# Substitutions in a minibinder against a Bacteroidota sigma factor

The target is an RNA polymerase sigma factor from Bacteroidota, or possibly one domain of it.

Target sequence: MDEIYIQKVLDGDVQAFRYFLKEYKDMAYTLAISVVKDEFVAQEVVQDAFLKAFGNLQHFNKQSTFRTWFYRIVINESLKRLKRLRNEKIIYGHEDEEAAIDNSMLLNMQKEEQLKMINTALDQLDPRESLALRLFYLEEQNTKTVSELMGVSVANIKVLLFRARKSMLQVCNELIKRSKR

Starting binder sequence: MSAKAQKYLALYIMLRRMLDKLDDDDDDDDDLDDGKKKKKKARRDRLIVLIMMAEIDYEHYLEEDKKKAKQ

Modelled complex:
């Protein structure tokens, strides 16, 4: 499906790019907000990413899927903007003490409530941890692909995922305690 | 209509006017070299993409407004 619309845009049918805007807008925003933690900045990053993808579509080399290629653009734009924000002010990054967290509480929740809690918790994590978890678990990317998308070695992705899982369980447990009664 | 729907409608109208003005100014294309023609086409195409983004966002928030009003 993506390849059909890619060819149409390359053949000069600019309106065919609407397919990518509709197909990828929500996930692009989700990836961007995971990094920059600001709705306005995330919207700007998404717009810049789509314009960059449009302007560079002829350079898409098909060694990867369009989805992987485009998400790399979104992530790179997001990280570039985050770096700029850090130069202007301190951006939080927390290494809270690890606590024993019972995973069974999440498994007992309904799927829709579980997904809502997961997304809320991801928003509270360090940007790199949040992004790694989202790519690996929600987008079902393998560690090689996550390594390529984030520009971090596979070994470092595994370490990052280990830390991210611990942080996630802690935040989810706290959110469950706050939501009760 | 919500403030977000109004924002994207206003943005859409502004971008359409910019595109119309760009199209009105292209009568001298025969005198432009290939590099300038390519740059002008690229600017036009970027405007069209921005118009589509504004249109999609407007439609999204208009649907959200309809859901809230249906109560």
């Amino acid at each position: 499906m993506d390849e059909i619309y890619i060819q149409k845009v390359l053949d000069g049918d600019v309106q065919a790019f609407r397919y990518f805007l509709k197909e990828y807008k929500d996930m692009a925003y989700t990836l961007a907000i995971s990094v920059v933690k600001d709705e306005f900045v995330a919207q700007e990053v998404v717009q810049d990413a789509f314009l960059k993808a449009f302007g560079n579509l002829q350079h898409f080399n098909k060694q990867s899927t369009f989805r992987t290629w485009f998400y790399r653009i979104v992530i790179n734009e997001s990280l570039k903007r985050l770096k700029r924000l850090r130069n202007e002010k301190i951006i939080y990054g927390h290494e809270d003490e690890e606590a024993a967290i019972d995973n069974s509480m999440l498994l007992n929740m309904q799927k829709e409530e579980q997904l809502k809690m997961i997304n809320t918790a991801l928003d509270q994590l360090d940007p790199r941890e949040s992004l790694a978890l989202r790519l690996f678990y929600l987008e079902e990317q393998n560690t090689k692909t996550v390594s390529e998308l984030m520009g971090v070695s596979v070994a470092n992705i595994k370490v990052l995922l280990f830390r991210a899982r611990k942080s996630m369980l802690q935040v989810c447990n706290e959110l469950i305690k706050r939501s009760k009664r | 209509m919500s403030a977000k729907a109004q924002k994207y409608l206003a943005l859409y109208i502004m971008l359409r006017r910019m595109l119309d003005k760009l199209d009105d100014d292209d009568d001298d294309d025969d005198d432009l070299d290939d590099g300038k023609k390519k740059k002008k086409k690229a600017r036009r195409d970027r405007l069209i993409v921005l118009i589509m983004m504004a249109e999609i966002d407007y439609e999204h928030y208009l649907e959200e407004d309809k859901k809230k009003a249906k109560q």

All structures and binding effects described here are predicted by computer, and none is measured in a laboratory.

## Mutant 1

Binder Met52, in helix 2, lies against target Val14, Gln15, Arg18 and Leu21. How does p.Met52Gln compare with the starting design, the first baseline?

Predicted affinity decreases, and the substitution is dropped. The mutant cannot be placed reliably on the target, so its contacts are unknown. Glutamine is about as long as methionine, but its polar amide probably suits Val14 and Leu21 less well.

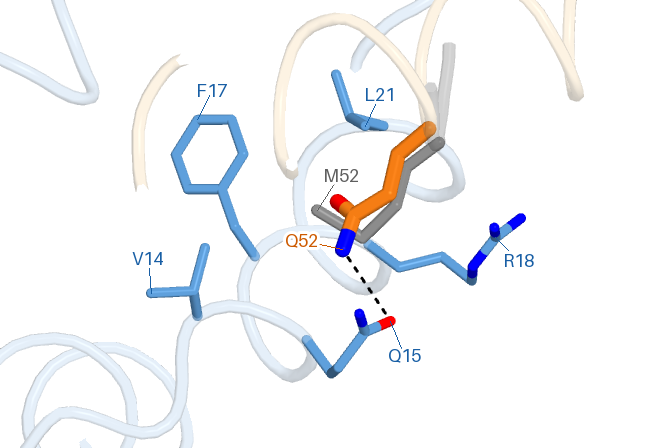
The p.Met52Gln site, with the old side chain in gray, the new one in orange, and target Val14, Gln15, Phe17, Arg18 and Leu21 in blue. Here and below, any dashes link polar atoms that lie close in one sampled model; the text counts only contacts that most of the models share.

## Mutant 2

Glu55, in binder helix 2, forms a salt bridge with target Arg18. What does p.Glu55Ile do?

The mutant ranks far lower and is discarded. No trustworthy binding arrangement emerges. Isoleucine cannot pair with arginine's positive charge, a likely cause of the loss, and its branching near the backbone may also disfavor the helix.

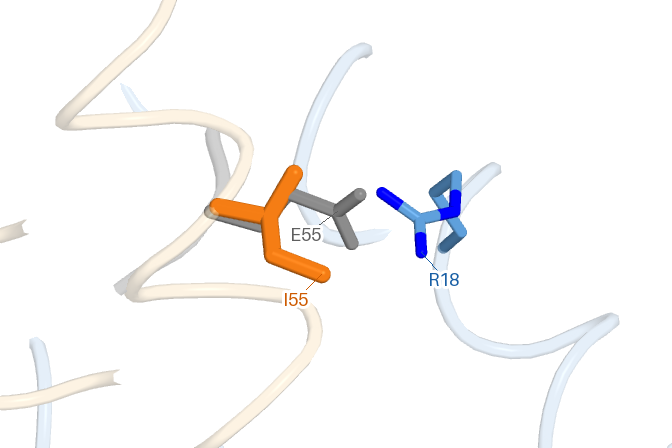
The p.Glu55Ile mutant laid onto the earlier pose, beside target Arg18.

## Mutant 3

Binder Leu11, in helix 1, has no consistent contact with the target. Does p.Leu11Lys make a difference?

The modelled interaction gets stronger, and this mutant becomes the baseline. Lys11 forms a hydrogen bond with target Gln47. Its long, amine-tipped side chain seems to reach a polar partner that leucine cannot use.

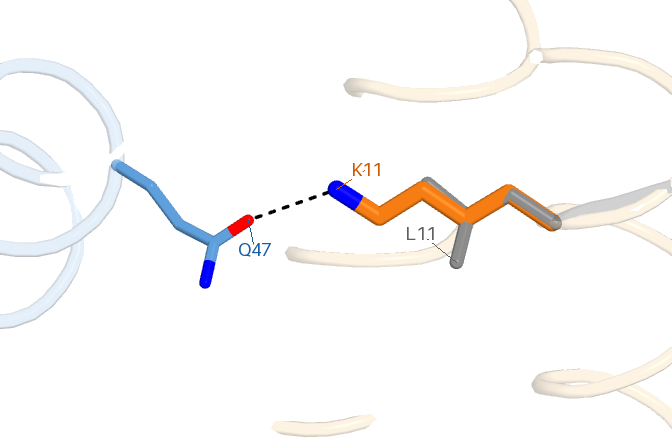
The p.Leu11Lys site and target Gln47, with the old binder laid onto the new pose.

## Mutant 4

Met53, in binder helix 2, rests on target Leu21, Gln47 and Phe50. How does p.Met53Phe fare?

It scores below the baseline, which stays unchanged. Phe53 keeps those partners and adds target Lys25 and Val46, while the binder shifts. New contacts join binder Ile48, Met52 and Glu59 to target Phe54, Phe17 and Arg18, respectively. However, binder Lys11 loses its hydrogen bond, and binder Asp45 and Ile48 leave target Val14. In this sequence, the rearrangement may cost more than the ring gains.

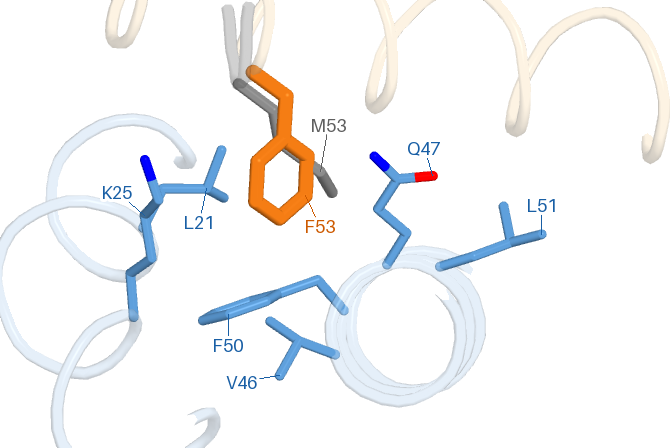
The p.Met53Phe site among target Leu21, Lys25, Val46, Gln47, Phe50 and Leu51.

## Mutant 5

Binder Asp30 sits in a loop with no regular target partner, while Asp57 in helix 2 forms a salt bridge with target Lys25. What follows from p.Asp30Ala/p.Asp57Met?

Predicted affinity increases, and both substitutions enter the baseline. Ala30 also lacks a partner, Met57 only grazes target Lys25 and Gln43, and binder Ile56 gains contact with Lys25. Nonpolar packing along the lysine's carbon chain may outweigh the lost salt bridge, but neither substitution can be credited separately.

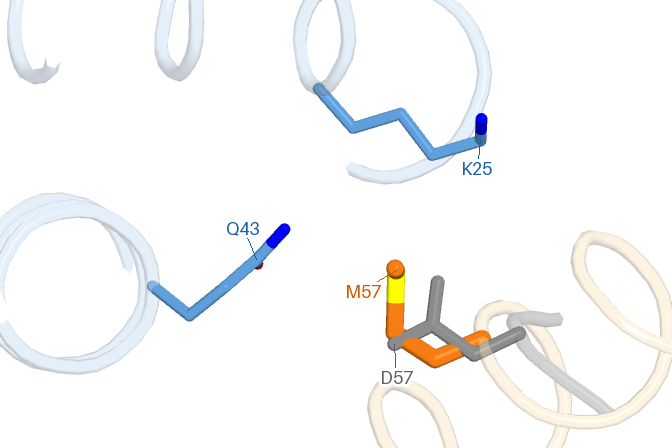
The p.Asp57Met site with target Lys25 and Gln43.

## Mutant 6

Tyr8, in binder helix 1, brushes target Gln43, and Ile56, in binder helix 2, lies across target Leu21, Lys22 and Lys25. Where does p.Tyr8Thr/p.Ile56Gln rank?

It ranks far lower, and neither change is kept. Thr8 has no lasting contact. Gln56 touches target Leu21 and Lys25 and hydrogen-bonds to the Leu21 backbone. The binder moves, separating its Arg46 from target Leu51 and its Met52 from target Leu21. The hydrogen bond probably fails to repay the lost packing, although removing the tyrosine may also matter.

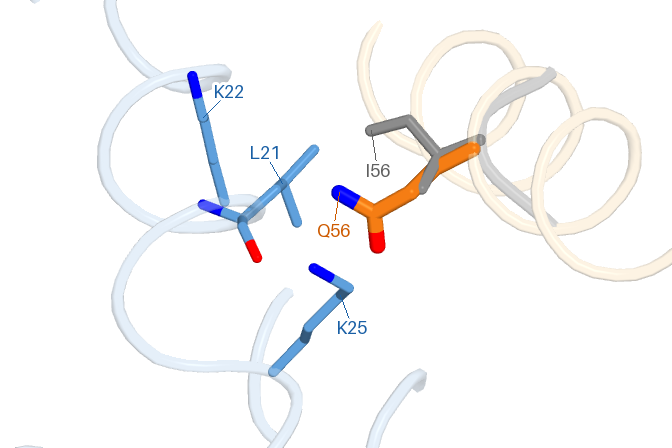
The p.Ile56Gln site with target Leu21, Lys22 and Lys25, the old binder overlaid on the new pose.

## Mutant 7

In binder helix 2, Val49 nestles among target Phe17, Leu51 and Phe54, and Glu55 pairs with target Arg18. What is the effect of p.Val49Trp/p.Glu55Val?

This mutant is expected to be a far weaker binder, so the baseline stands. Its position on the target is uncertain. Tryptophan may be too bulky for the space around Val49, and Val55 cannot form a salt bridge. Since p.Glu55Ile alone causes a large loss, the tryptophan's share is unclear.

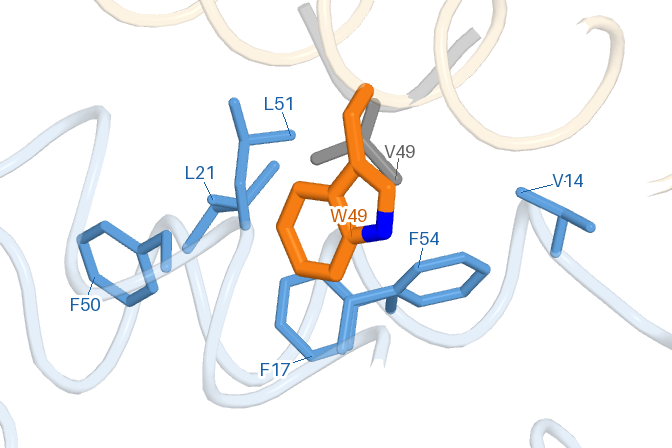
The p.Val49Trp substitution laid onto the earlier pose, among target Val14, Phe17, Leu21, Phe50, Leu51 and Phe54.

## Mutant 8

Binder Val49 contacts target Phe17, Leu51 and Phe54, while Ile56, two turns along the same helix, contacts target Leu21, Lys22 and Lys25. How does p.Val49Leu/p.Ile56Asp compare?

The modelled interaction gets much weaker, and the pair is rejected. Leu49 keeps valine's partners. Asp56 lies against Lys25 and forms a salt bridge with it, but no longer touches Leu21 or Lys22. Losing that nonpolar cover is a plausible cause, though a cost from the larger Leu49 cannot be excluded.

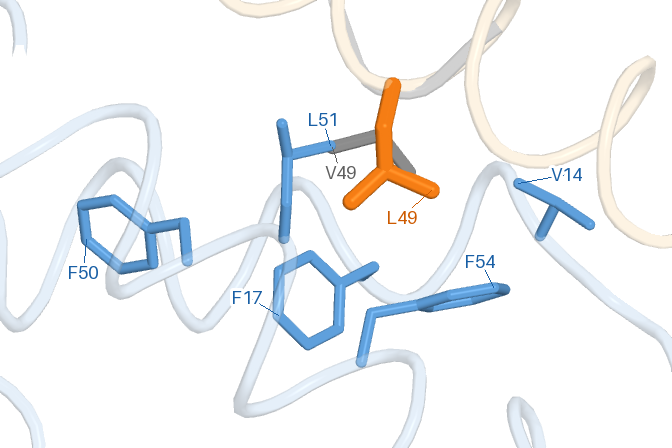
The p.Val49Leu site with target Val14, Phe17, Phe50, Leu51 and Phe54, the old binder overlaid on the new pose.

## Mutant 9

Leu50, in binder helix 2, leans on target Gln47 and Leu51. What happens with p.Leu50Asp?

Predicted affinity decreases sharply, so Leu50 stays. The model gives no dependable placement for the mutant. Burying a carboxylate beside target Leu51 would strip away its water without supplying a countercharge, and aspartate is also a poor helix former. Either could explain the loss.

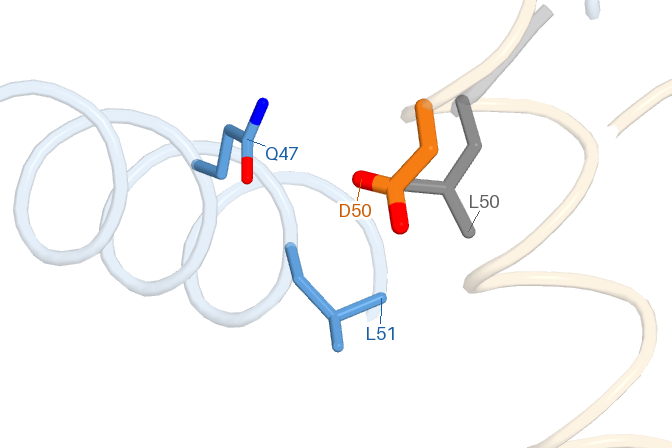
The p.Leu50Asp site beside target Gln47 and Leu51.

## Mutant 10

Binder Lys4, early in helix 1, forms a salt bridge with target Glu39. How does the design respond to p.Lys4Asn?

It ranks about level with the baseline, which keeps Lys4. Asn4 makes no persistent target contact, so the bridge apparently contributes little, as is common for charge pairs exposed to water.

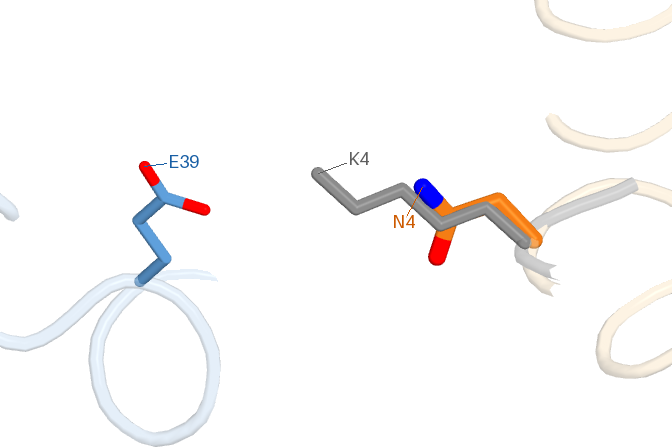
The p.Lys4Asn site with target Glu39.

## Mutant 11

Binder Lys4 pairs with target Glu39, and Asp45, in binder helix 2, touches target Val14 and Phe54. What does p.Lys4Arg/p.Asp45Glu bring?

Predicted affinity is essentially unchanged, and the pair is not adopted. Arg4 maintains the salt bridge, and Glu45 touches the same residues as aspartate. Both substitutions preserve charge and partners, which probably explains the tolerance.

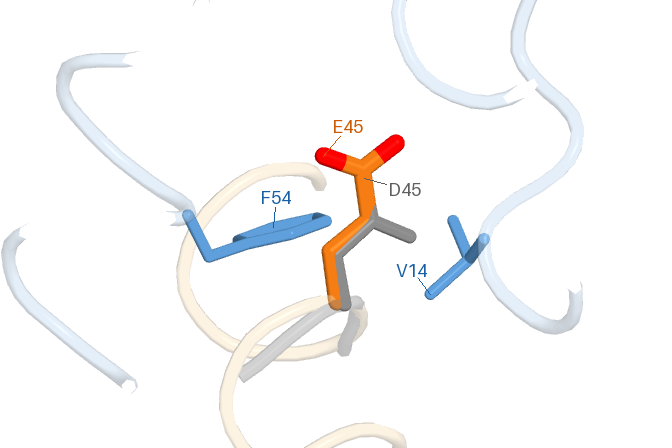
The p.Asp45Glu site with target Val14 and Phe54.

## Mutant 12

On adjacent turns of binder helix 2, Met53 meets target Leu21, Gln47 and Phe50, and Ile56 meets target Leu21, Lys22 and Lys25. How does p.Met53Thr/p.Ile56Thr perform?

The mutant scores far below the baseline and is set aside. Its contacts cannot be assigned with confidence. Threonine is smaller and more polar than either original residue, so the pair probably leaves the surface around target Leu21 poorly covered. The individual effects cannot be separated.

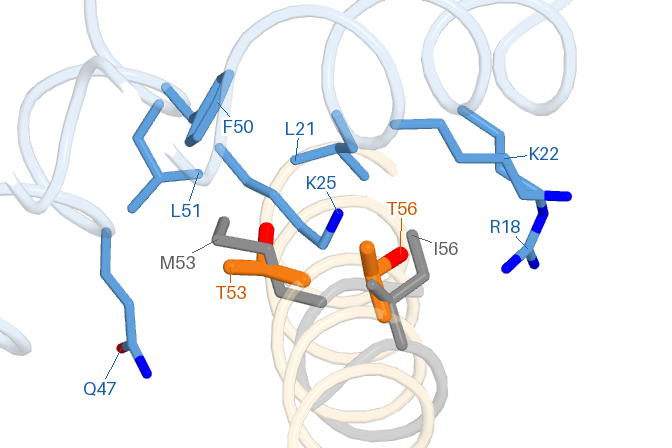
The p.Met53Thr/p.Ile56Thr sites with target Arg18, Leu21, Lys22, Lys25, Gln47, Phe50 and Leu51.

## Mutant 13

In binder helix 2, Arg46 rests against target Leu51, and Glu55 bridges to target Arg18. What comes of p.Arg46Gln/p.Glu55Phe?

A weaker binder is expected, and the baseline holds. The binder shifts, with Gln46 still touching Leu51 and Phe55 finding no stable partner. The missing salt bridge is the likeliest cause, consistent with the other Glu55 replacements, though Gln46 may contribute.

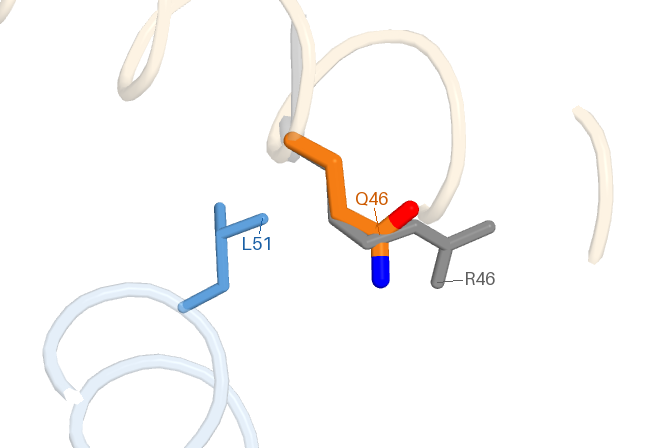
The p.Arg46Gln site beside target Leu51.

## Mutant 14

Lys7, in binder helix 1, makes only glancing contact with target Phe40. Does p.Lys7Arg alter the ranking?

The mutant ranks about the same, and Lys7 is retained. Arg7 has no sustained target contact. Exchanging one long, positive side chain for another probably matters little where the contact is already marginal.

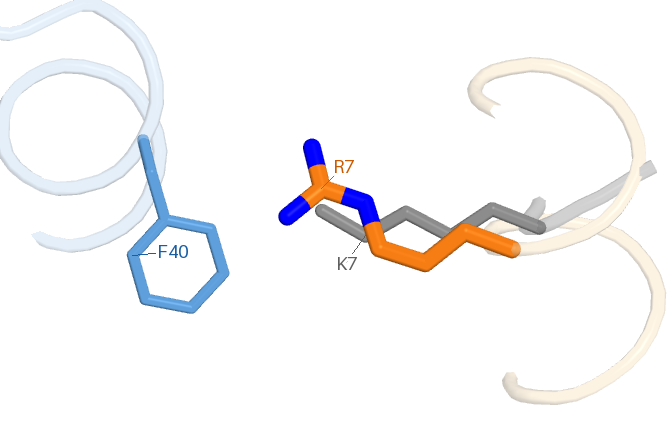
The p.Lys7Arg site with target Phe40.

## Mutant 15

Binder Arg46 touches target Leu51, and Ile56, farther along binder helix 2, covers target Leu21, Lys22 and Lys25. What results from p.Arg46Gln/p.Ile56Tyr?

The modelled interaction gets far weaker, and neither substitution is carried forward. No convincing bound arrangement is found. Tyrosine's large, hydroxyl-bearing ring may fit poorly where compact isoleucine sits. Gln46 preserves its contact in mutant 13, which points toward Tyr56 as the cause without isolating it.

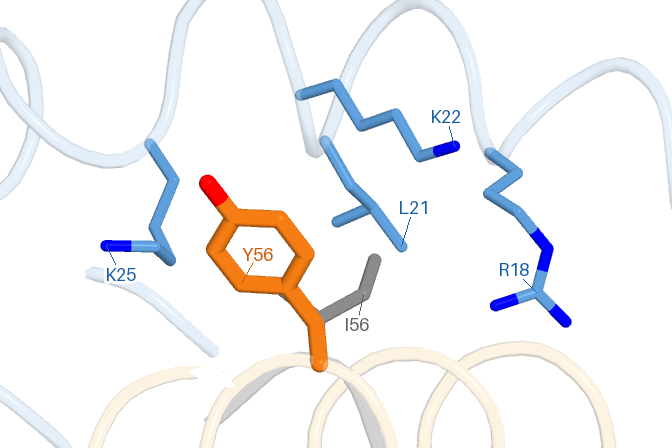
The p.Ile56Tyr site with target Arg18, Leu21, Lys22 and Lys25.

## Mutant 16

Binder Met53 sits against target Leu21, Gln47 and Phe50, while Lys68, near the end of binder helix 2, has no regular partner. How does p.Met53Phe/p.Lys68Ala fare?

It scores above the baseline and replaces it. Phe53 keeps methionine's partners and adds target Val46, while Ala68 makes no lasting contact. Binder Lys7 settles against target Phe40, and binder Lys11 loses its hydrogen bond to Gln47.

The ring plausibly fills the hydrophobic surface more fully, this time without the shift and lost Val14 contacts of mutant 4. That mutant lacks Ala30, Met57 and Ala68, and any of these binder residues could account for the different outcome.

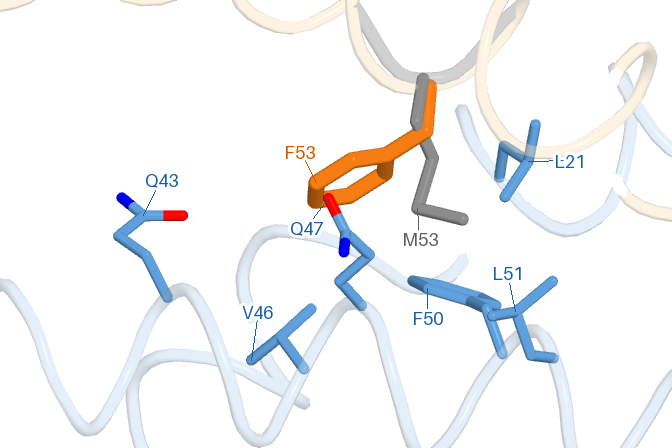
The p.Met53Phe site among target Leu21, Gln43, Val46, Gln47, Phe50 and Leu51.

## Mutant 17

Binder Lys7 now lies against target Phe40, and Lys70, at the end of binder helix 2, has no consistent target contact. What does p.Lys7Arg/p.Lys70Ala do?

Predicted affinity holds about steady, and the baseline is kept. Arg7 also rests on Phe40, and Ala70 gains no partner. Either long side chain seems able to lie along the aromatic ring.

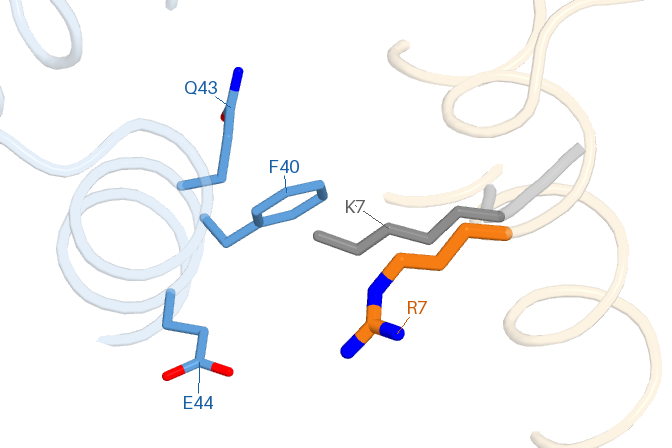
The p.Lys7Arg site with target Phe40, Gln43 and Glu44.

## The final design

The best design overall is mutant 16, which carries p.Leu11Lys/p.Asp30Ala/p.Met53Phe/p.Asp57Met/p.Lys68Ala. It ranks far higher than the starting design, and its interface is predicted with confidence.

Final binder sequence: MSAKAQKYLAKYIMLRRMLDKLDDDDDDDADLDDGKKKKKKARRDRLIVLIMFAEIMYEHYLEEDKKAAKQ

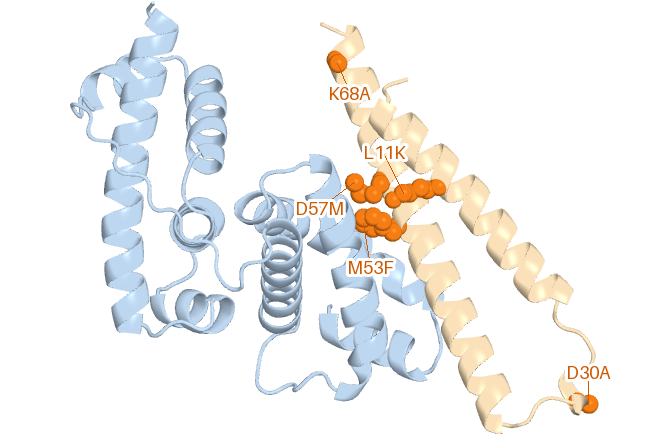
The whole final complex, with the target in pale blue, the binder in pale orange, and side chains that differ from the start as orange spheres.

## What this target wants from a binder

The predictions favor a helix with a nonpolar face covering target Val14, Phe17, Leu21, Val46, Phe50, Leu51 and Phe54. Binder helix 2 supplies compact Val49, aliphatic Ile48 and Leu50, flexible Met52 and branched Ile56. Position 53 suits a large hydrophobic side chain, with the value of phenylalanine depending on the surrounding sequence.

Beside this core, the predictions favor glutamate at binder position 55, paired with target Arg18. The salt bridges from binder positions 4 and 57 appear dispensable, and positions 4, 7 and 45 tolerate replacements of like charge. In the final model, binder Tyr8 and Tyr61 hydrogen-bond to target Gln43, and binder His60 to target Lys25, though none is tested alone. Binder Lys11 is favored when introduced, but its hydrogen bond does not persist.

The predictions disfavor polar or charged replacements at binder positions 50 and 52, and nonpolar ones at 55. Paired substitutions also suggest avoiding tryptophan at 49, threonine at 53, and polar, charged or bulky aromatic residues at 56. A new hydrogen bond or salt bridge appears to be a poor trade for hydrophobic packing around target Leu21.